Refining a minibinder against a bacterial glutaredoxin domain

A methionine projects from a short helix on the target, a glutaredoxin domain-containing protein from Paenibacillaceae, with charged residues nearby and loops on either side. A helical minibinder of 94 residues was modelled against this site. All structures and binding effects described here were computed, and none was measured in a laboratory.

Target sequence: MSDINQTEPIRIYTIPTCSDCHFAKRYFNEKKIAFIEFNCEEDMKYAEEVLELTGKQIVPTIVIQEKVFIGFAENLNEISKLLQ

Starting binder: SEDEFEELLRKQLRLWRKFRKLFEKYGGDLPPEFKRLFRRFRRNYRALFSASSQGEYSEEAYRRYRREYEEIAREFERLLREFGMEEDLEELRR

The two are predicted to dock like this:
């Protein structure tokens, strides 16, 4: 059972053709870490949310607890520390 | 440049909101031409957003995406006029 009282699920904003997004999802799935995917191509309101969060329209944008990461691979070290 | 891509993405988001308002307002009564135009819009958006996310800020690509956006915006207005949607045309000009 994940510890829900401290954290909300990881949110990841993606598009289908984003290789770094696929890398992020694979990492989370492999580690059995729960996340919610927001597909910006499916509904551009998610692209609007990315703009609100980061000032840019770039994916993956990953929200872990109250931290926002622009990109997955370049933030892997910090993300892995947060998750352990 | 990165700034040009970001500006164009913001323009596309603004036009997307206008599409969303029409879909909400008219639902199934919306002329099918708008849905076809939205699909064209979405393809251009996908390409631009993907390129931006990969740091690919080609000037030639930007000009293609911008030209396509401008054509779509003009067609959106033309369709509003064609179907007599005067209130929505006024809002577009605001």
């Amino acid at each position: 059972m994940s510890d829900i009282n401290q954290t909300e699920p990881i949110r990841i904003y993606t598009i289908p053709t984003c290789s770094d997004c696929h890398f992020a999802k694979r990492y989370f799935n492999e580690k059995k870490i729960a996340f919610i995917e927001f597909n910006c191509e499916e509904d551009m309101k998610y692209a609007e949310e990315v703009l609100e969060l980061t000032g840019k329209q770039i994916v993956p944008t990953i929200v872990i607890q109250e931290k926002v990461f622009i990109g997955f691979a370049e933030n892997l070290n910090e993300i892995s520390k947060l998750l352990q | 440049s990165e700034d040009e891509f970001e500006e164009l993405l913001r323009k596309q988001l603004r036009l997307w909101r206008k599409f969303r308002k029409l879909f909400e307002k008219y639902g199934g009564d919306l002329p099918p031409e708008f849905k076809r135009l939205f699909r064209r819009f979405r393809r251009n958006y996908r390409a631009l957003f993907s390129a931006s996310s990969q740091g690919e800020y080609s000037e030639e690509a930007y000009r293609r995406y911008r030209r396509e956006y401008e054509e779509i915006a003009r067609e959106f207005e033309r369709l509003l006029r064609e179907f007599g949607m005067e209130e929505d045309l006024e809002e577009l000009r605001r």

At the start, the binder's Leu13 and Trp16 (first helix) and Phe41 and Tyr45 (second helix) surrounded that methionine, the target's Met44. Every swap below was made in the binder, on the best design so far, and judged against it.

The first design, Tyr45→Phe + Arg46→Ala + Ser53→Ala, left computed binding about level. Phe45 kept the contact with the target's Met44 and reached its Ala47. Ala46 gave up a salt bridge to the target's Glu41, and Ala53 a hydrogen bond to its Val59 backbone. Those bonds may have mattered little, or the added packing offset them. The starting design stayed.

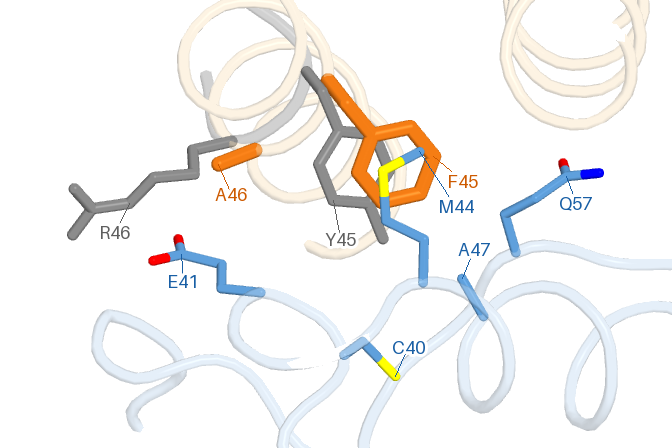
Tyr45→Phe and Arg46→Ala near the target's Glu41, Met44 and Ala47, with old side chains gray, new ones orange and target residues blue. These views use one predicted model apiece and draw its polar contacts as dashes; the text goes by what most predictions agree on, which may be fewer bonds.

Leu13→Met + Tyr45→Lys + Arg46→Glu underperformed in silico, and no reliable complex emerged. Leu13 and Tyr45 had both covered the target's Met44, while Arg46 had paired with its Glu41. A glutamate there could repel that former partner.

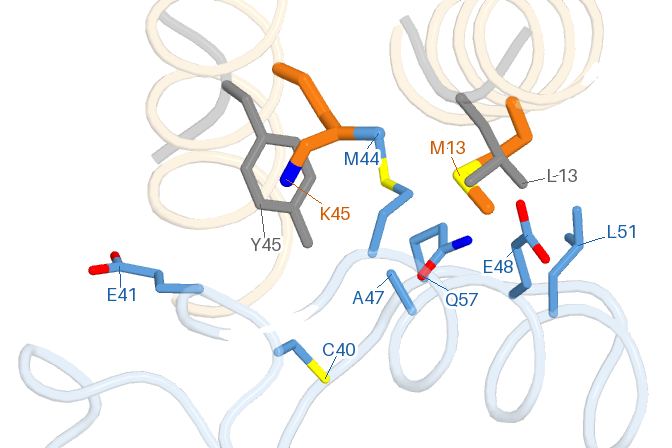
Leu13→Met and Tyr45→Lys around the target's Met44, Glu48 and Leu51.

With Glu6→Asp + Arg17→Phe + Phe49→Gly, computed binding went down and the binder's placement became uncertain. Glu6 had only grazed the target, but Arg17 had formed a salt bridge with target Glu48, and Phe49 had rested against target Ile15, Gln57 and Val59. Glycine would leave that space empty and could loosen the helix.

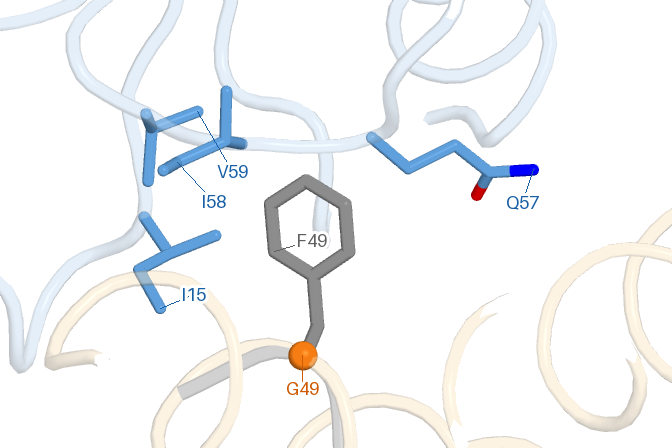
Phe49→Gly, overlaid on the earlier pose, by the target's Ile15, Gln57 and Val59.

Leu9→Ser + Arg10→Leu made little difference to the prediction and was not kept. Ser9 still touched the target's Gln57. Leu10 lay against the target's Leu51 as arginine had, without the hydrogen bond to its Gly55 backbone, so that bond appeared dispensable.

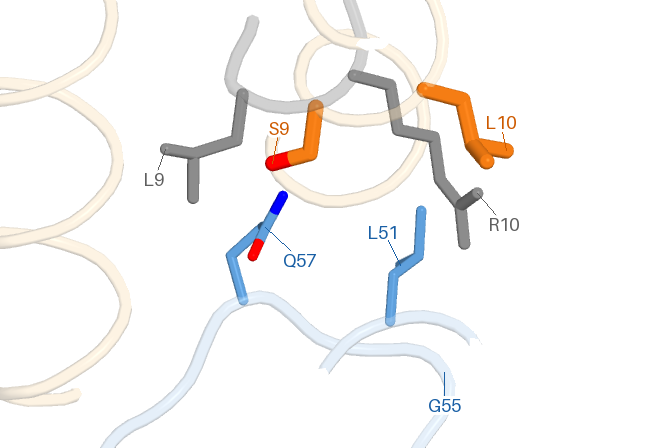
Leu9→Ser and Arg10→Leu facing the target's Leu51, Gly55 and Gln57.

Phe49→Glu + Ser50→Val was predicted to bind more weakly, with no dependable docking. A charge replaced the ring in a largely nonpolar patch, where shedding water would be costly, and valine could not reproduce serine's hydrogen bond to the target's Thr17.

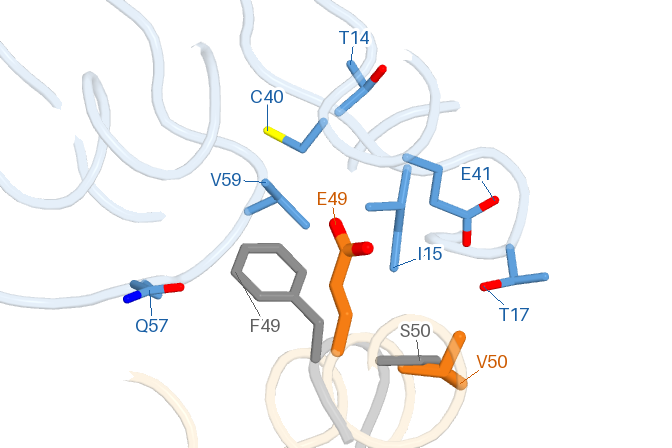
Phe49→Glu and Ser50→Val, superimposed on the earlier pose, near the target's Ile15, Thr17 and Val59.

Glu2→His + Arg10→Asn + Phe41→Tyr came out behind in the prediction. The model could not place it convincingly, leaving the cause open. The swaps removed the acid that paired with the target's Lys56, shortened the side chain on its Leu51, and added a hydroxyl to a ring touching its Met44.

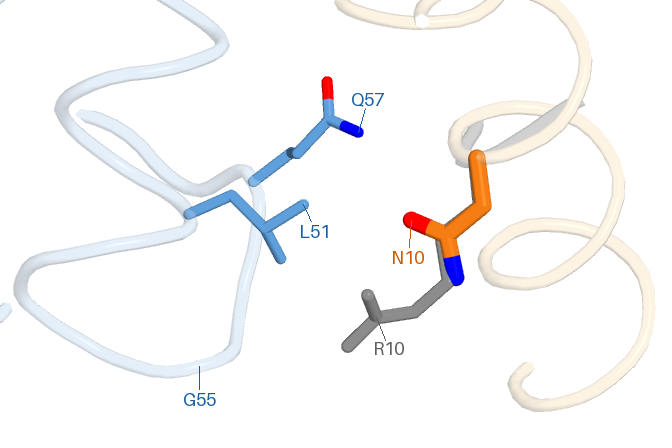
Arg10→Asn beside the target's Leu51, Gly55 and Gln57.

For Glu2→Arg + Phe41→Trp, computed binding went down, again without a trustworthy complex. Arginine would face the like charge of the target's Lys56, and tryptophan might crowd its Met44. Either could account for the drop.

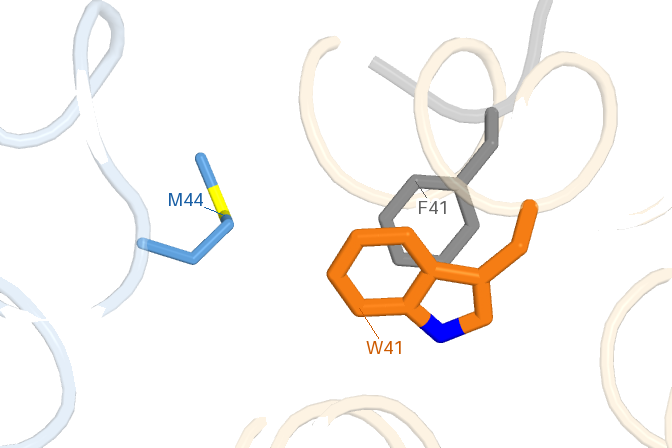
Phe41→Trp next to the target's Met44.

Glu6→Gln + Trp16→Tyr outperformed the starting design in silico and became the best design so far. Where glutamate had hardly made contact, Gln6 lay along the target's Lys56 and hydrogen-bonded to its Gln57 backbone; an amide can donate such bonds as well as accept them. Tyr16 stayed on the target's Met44 but left its Lys45. The binder's Tyr45 and Leu9 backbone also gained hydrogen bonds to Gln57, suggesting a closer fit to this target loop.

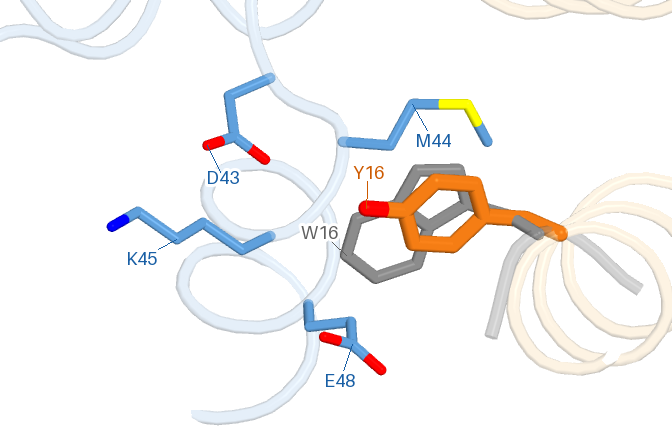
Trp16→Tyr by the target's Met44, Lys45 and Glu48.

Gln6→Arg + Arg42→Met scored no differently to speak of in the prediction and was set aside. Arg6 moved to the target's Leu51, and the new hydrogen bonds to its Gln57 disappeared, as did a salt bridge from binder Arg20 to target Glu48. Met42 traded a hydrogen bond to the target's Glu41 backbone for contact with its Met44. Extra packing, including from the binder's Leu9 and Leu13, may have balanced these losses.

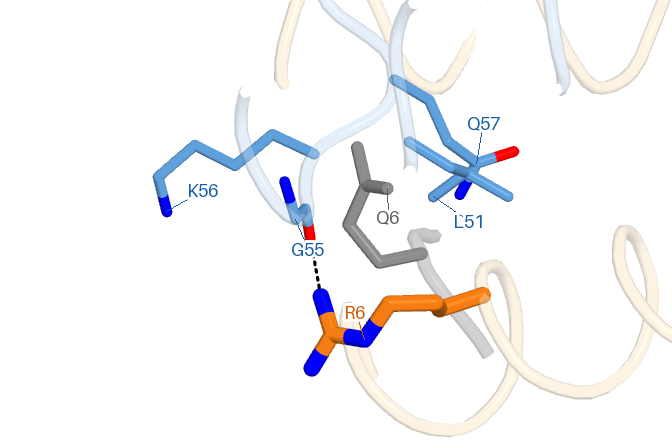
Gln6→Arg near the target's Leu51, Lys56 and Gln57.

Leu13→Phe + Arg42→Leu + Arg46→His came out far behind in the prediction, with no clear binding arrangement. Leu13 had sat against the target's Glu48 and Gln57, where a rigid ring might not fit. Both arginines that had bonded to the target's Glu41 were also gone.

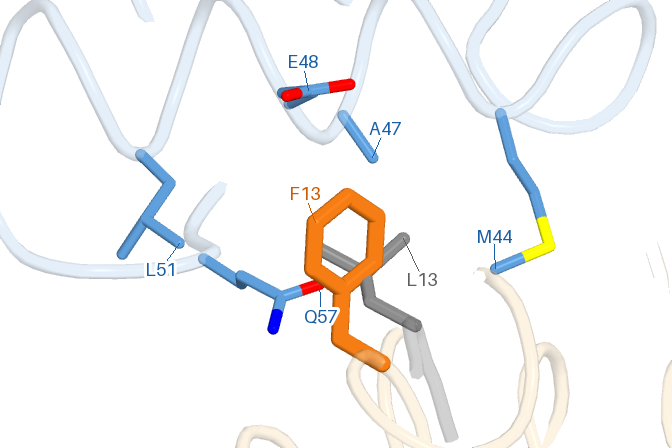
Leu13→Phe among the target's Glu48, Leu51 and Gln57.

Tyr45→His + Ser53→Ala was predicted to bind much more tightly, and both swaps were carried forward. The smaller histidine ring did both of tyrosine's jobs, packing against the target's Met44 and hydrogen-bonding to its Gln57. Ala53 left the target's Val59 for its nonpolar Ile15. The binder's Leu13 gained contact with target Leu51, and its Tyr16 with target Lys45. Smaller side chains perhaps let the helices settle closer, although neither swap was tested alone.

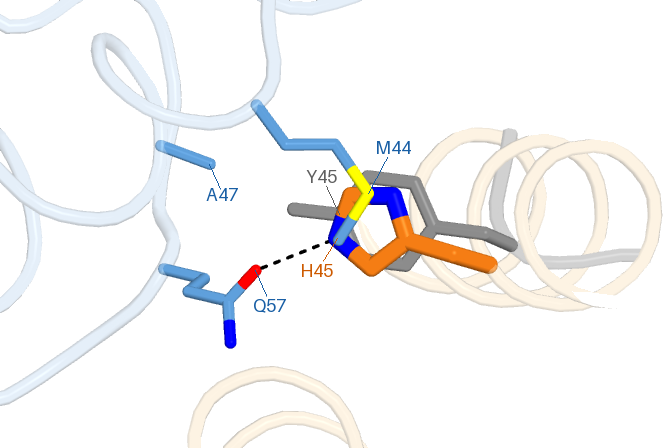
Tyr45→His with the target's Met44, Ala47 and Gln57.

With Arg46→Ala + Ser50→Arg + Ala61→Leu, computed binding went up, making this the best design so far. Arg46 had by then been merely touching the target's Glu41, which alanine also did. Arg50 replaced serine's hydrogen bond to target Thr17 with packing on target Ile15 and a salt bridge to Glu41, plausibly reaching that acid from a better position. Leu61, on the binder's third helix, made no lasting target contact.

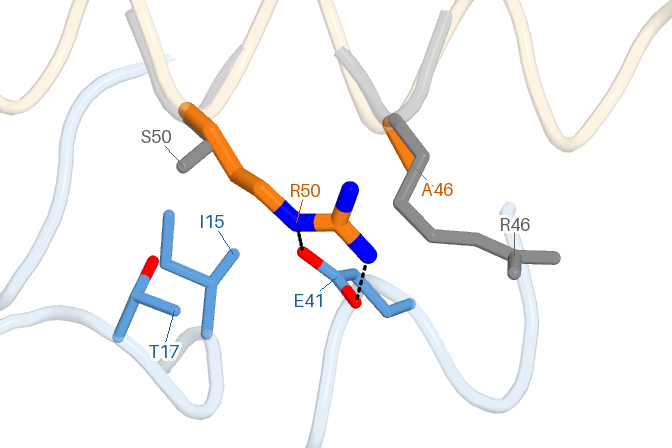
Ser50→Arg and Arg46→Ala near the target's Ile15, Thr17 and Glu41.

Tyr16→Trp + Phe49→Leu held roughly even in silico and was not adopted. Trp16 covered the target's Met44 and Lys45, as tyrosine now did. Leu49 kept the target's Ile15 and Gln57 but lost its Cys40, Ile58 and Val59. The binder's Ala53 picked up Val59, perhaps helping a smaller hydrophobic residue suffice.

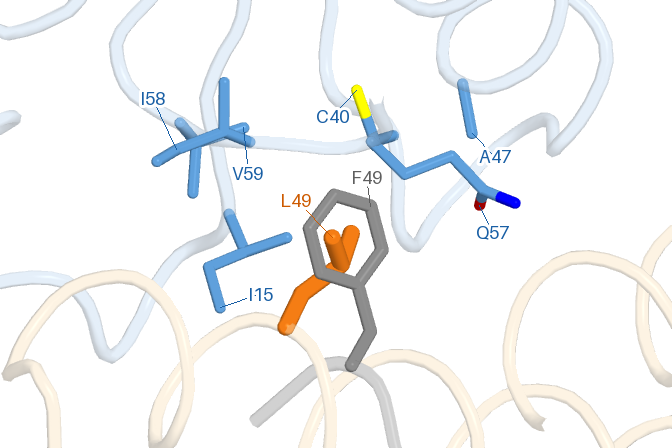
Phe49→Leu by the target's Ile15, Gln57 and Val59.

Leu9→Lys + Leu13→Phe underperformed badly in silico, and its position on the target was unresolved. Leu9 had packed against the target's Gln57 and bonded to it through the backbone. Leu13 had nestled among the target's Ala47, Glu48, Leu51 and Gln57. A ring could overfill that space, though the lysine may share the blame.

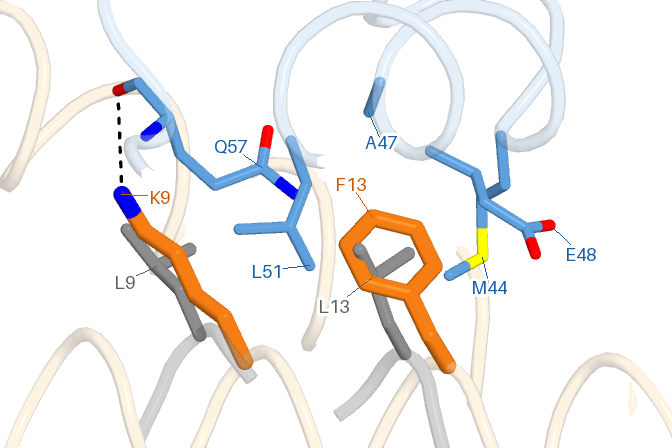
Leu9→Lys and Leu13→Phe facing the target's Ala47, Leu51 and Gln57.

Leu13→Tyr + Arg20→Glu was predicted to bind far more weakly. Tyr13 hydrogen-bonded to the target's Glu48 but lost leucine's other packing partners. Glu20 dropped the salt bridge to that same acid, which it would tend to repel. The binder's Leu9 also lost its bond to target Gln57, consistent with a displaced first helix.

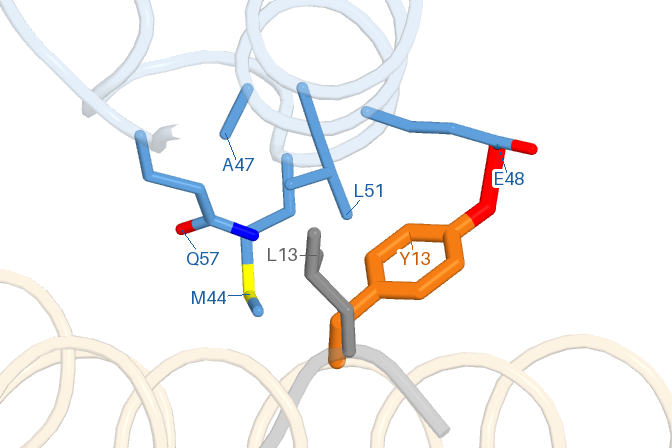
Leu13→Tyr among the target's Ala47, Glu48, Leu51 and Gln57.

After Gln6→Pro + Arg17→Leu, computed binding went down sharply and no credible complex was found. Proline tends to disrupt a helix and could not supply glutamine's hydrogen bond to the target's Gln57 backbone. Leucine could not maintain the salt bridge to the target's Glu48.

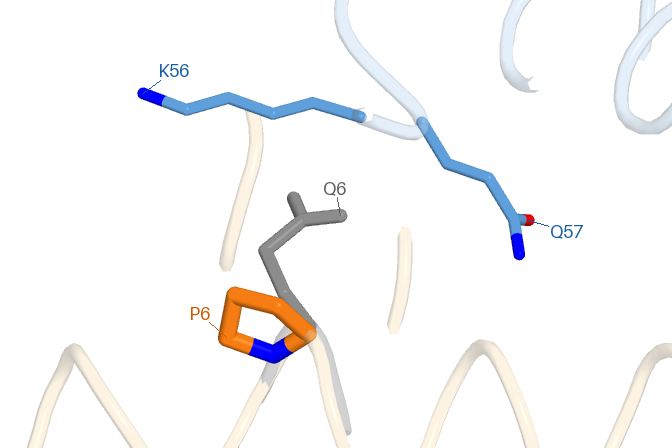
Gln6→Pro, placed on the earlier pose, beside the target's Lys56 and Gln57.

Gln6→Met + Phe49→Trp finished well behind in the prediction. Met6 touched the target's Leu51 and Lys56 but made no bond to its Gln57. Trp49 reached further, to the target's Ala47 and Val50, while the binder's Leu9 lost its hydrogen bond to Gln57 and its Leu13 lost contact with Ala47 and Gln57. The bulkier ring may have wedged these residues away.

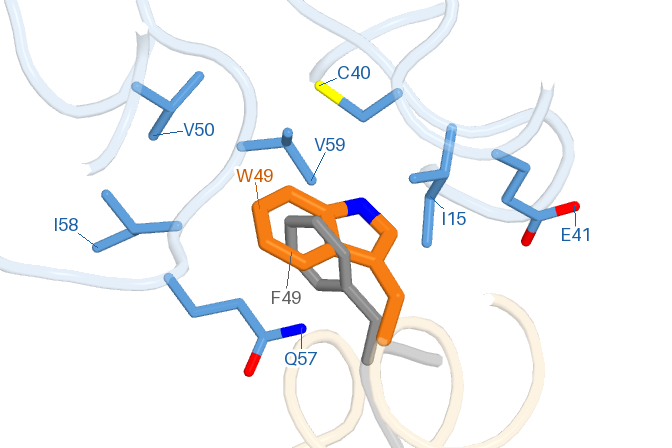
Phe49→Trp among the target's Ile15, Cys40, Val50 and Val59.

Gln12→His + Tyr65→Phe came out ahead in the prediction and was kept. His12 only brushed the target's Met44, as glutamine had, and the third-helix position 65 had no persistent target contact with either ring. The contacts did not explain the gain.

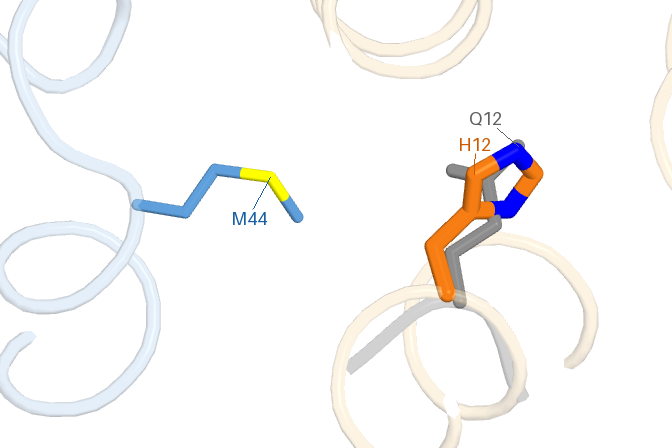
Gln12→His near the target's Met44.

That design was the best overall, with a confidently modelled interface and much tighter predicted binding than the start. It carried Glu6→Gln + Gln12→His + Trp16→Tyr + Tyr45→His + Arg46→Ala + Ser50→Arg + Ser53→Ala + Ala61→Leu + Tyr65→Phe.

Final binder: SEDEFQELLRKHLRLYRKFRKLFEKYGGDLPPEFKRLFRRFRRNHAALFRASAQGEYSEELYRRFRREYEEIAREFERLLREFGMEEDLEELRR

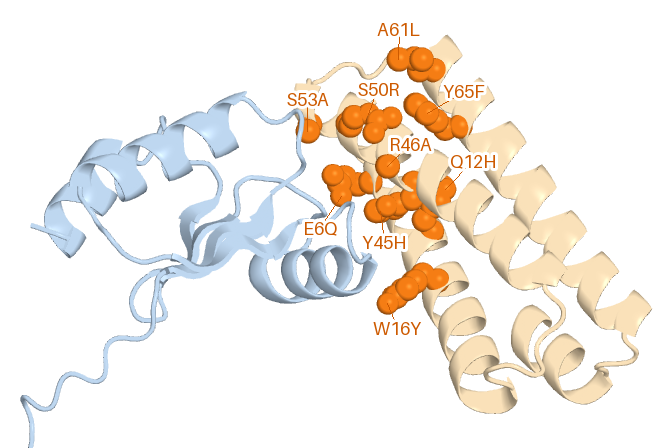
The whole final complex, with the target pale blue, the binder pale orange and side chains that differ from the start as orange spheres.

Because swaps came in groups, individual preferences remain inferences. The predictions favored rings around the target's Met44: tyrosine or tryptophan at binder position 16, phenylalanine at 41 and histidine at 45. They favored leucine at 13, and phenylalanine or leucine at 49 against the target's Ile15. The target's Gln57 was well served by hydrogen bonds from the binder's Gln6, His45 and Leu9 backbone. Opposite charges completed the interface, with binder Glu2 facing target Lys56, Arg17 and Arg20 facing Glu48, and Arg50 facing Glu41, while alanine sufficed at 46 and 53. The predictions argued against aromatic residues at 13, glycine, glutamate or tryptophan at 49, proline at 6, and like charges opposite the target's Glu41, Glu48 or Lys56.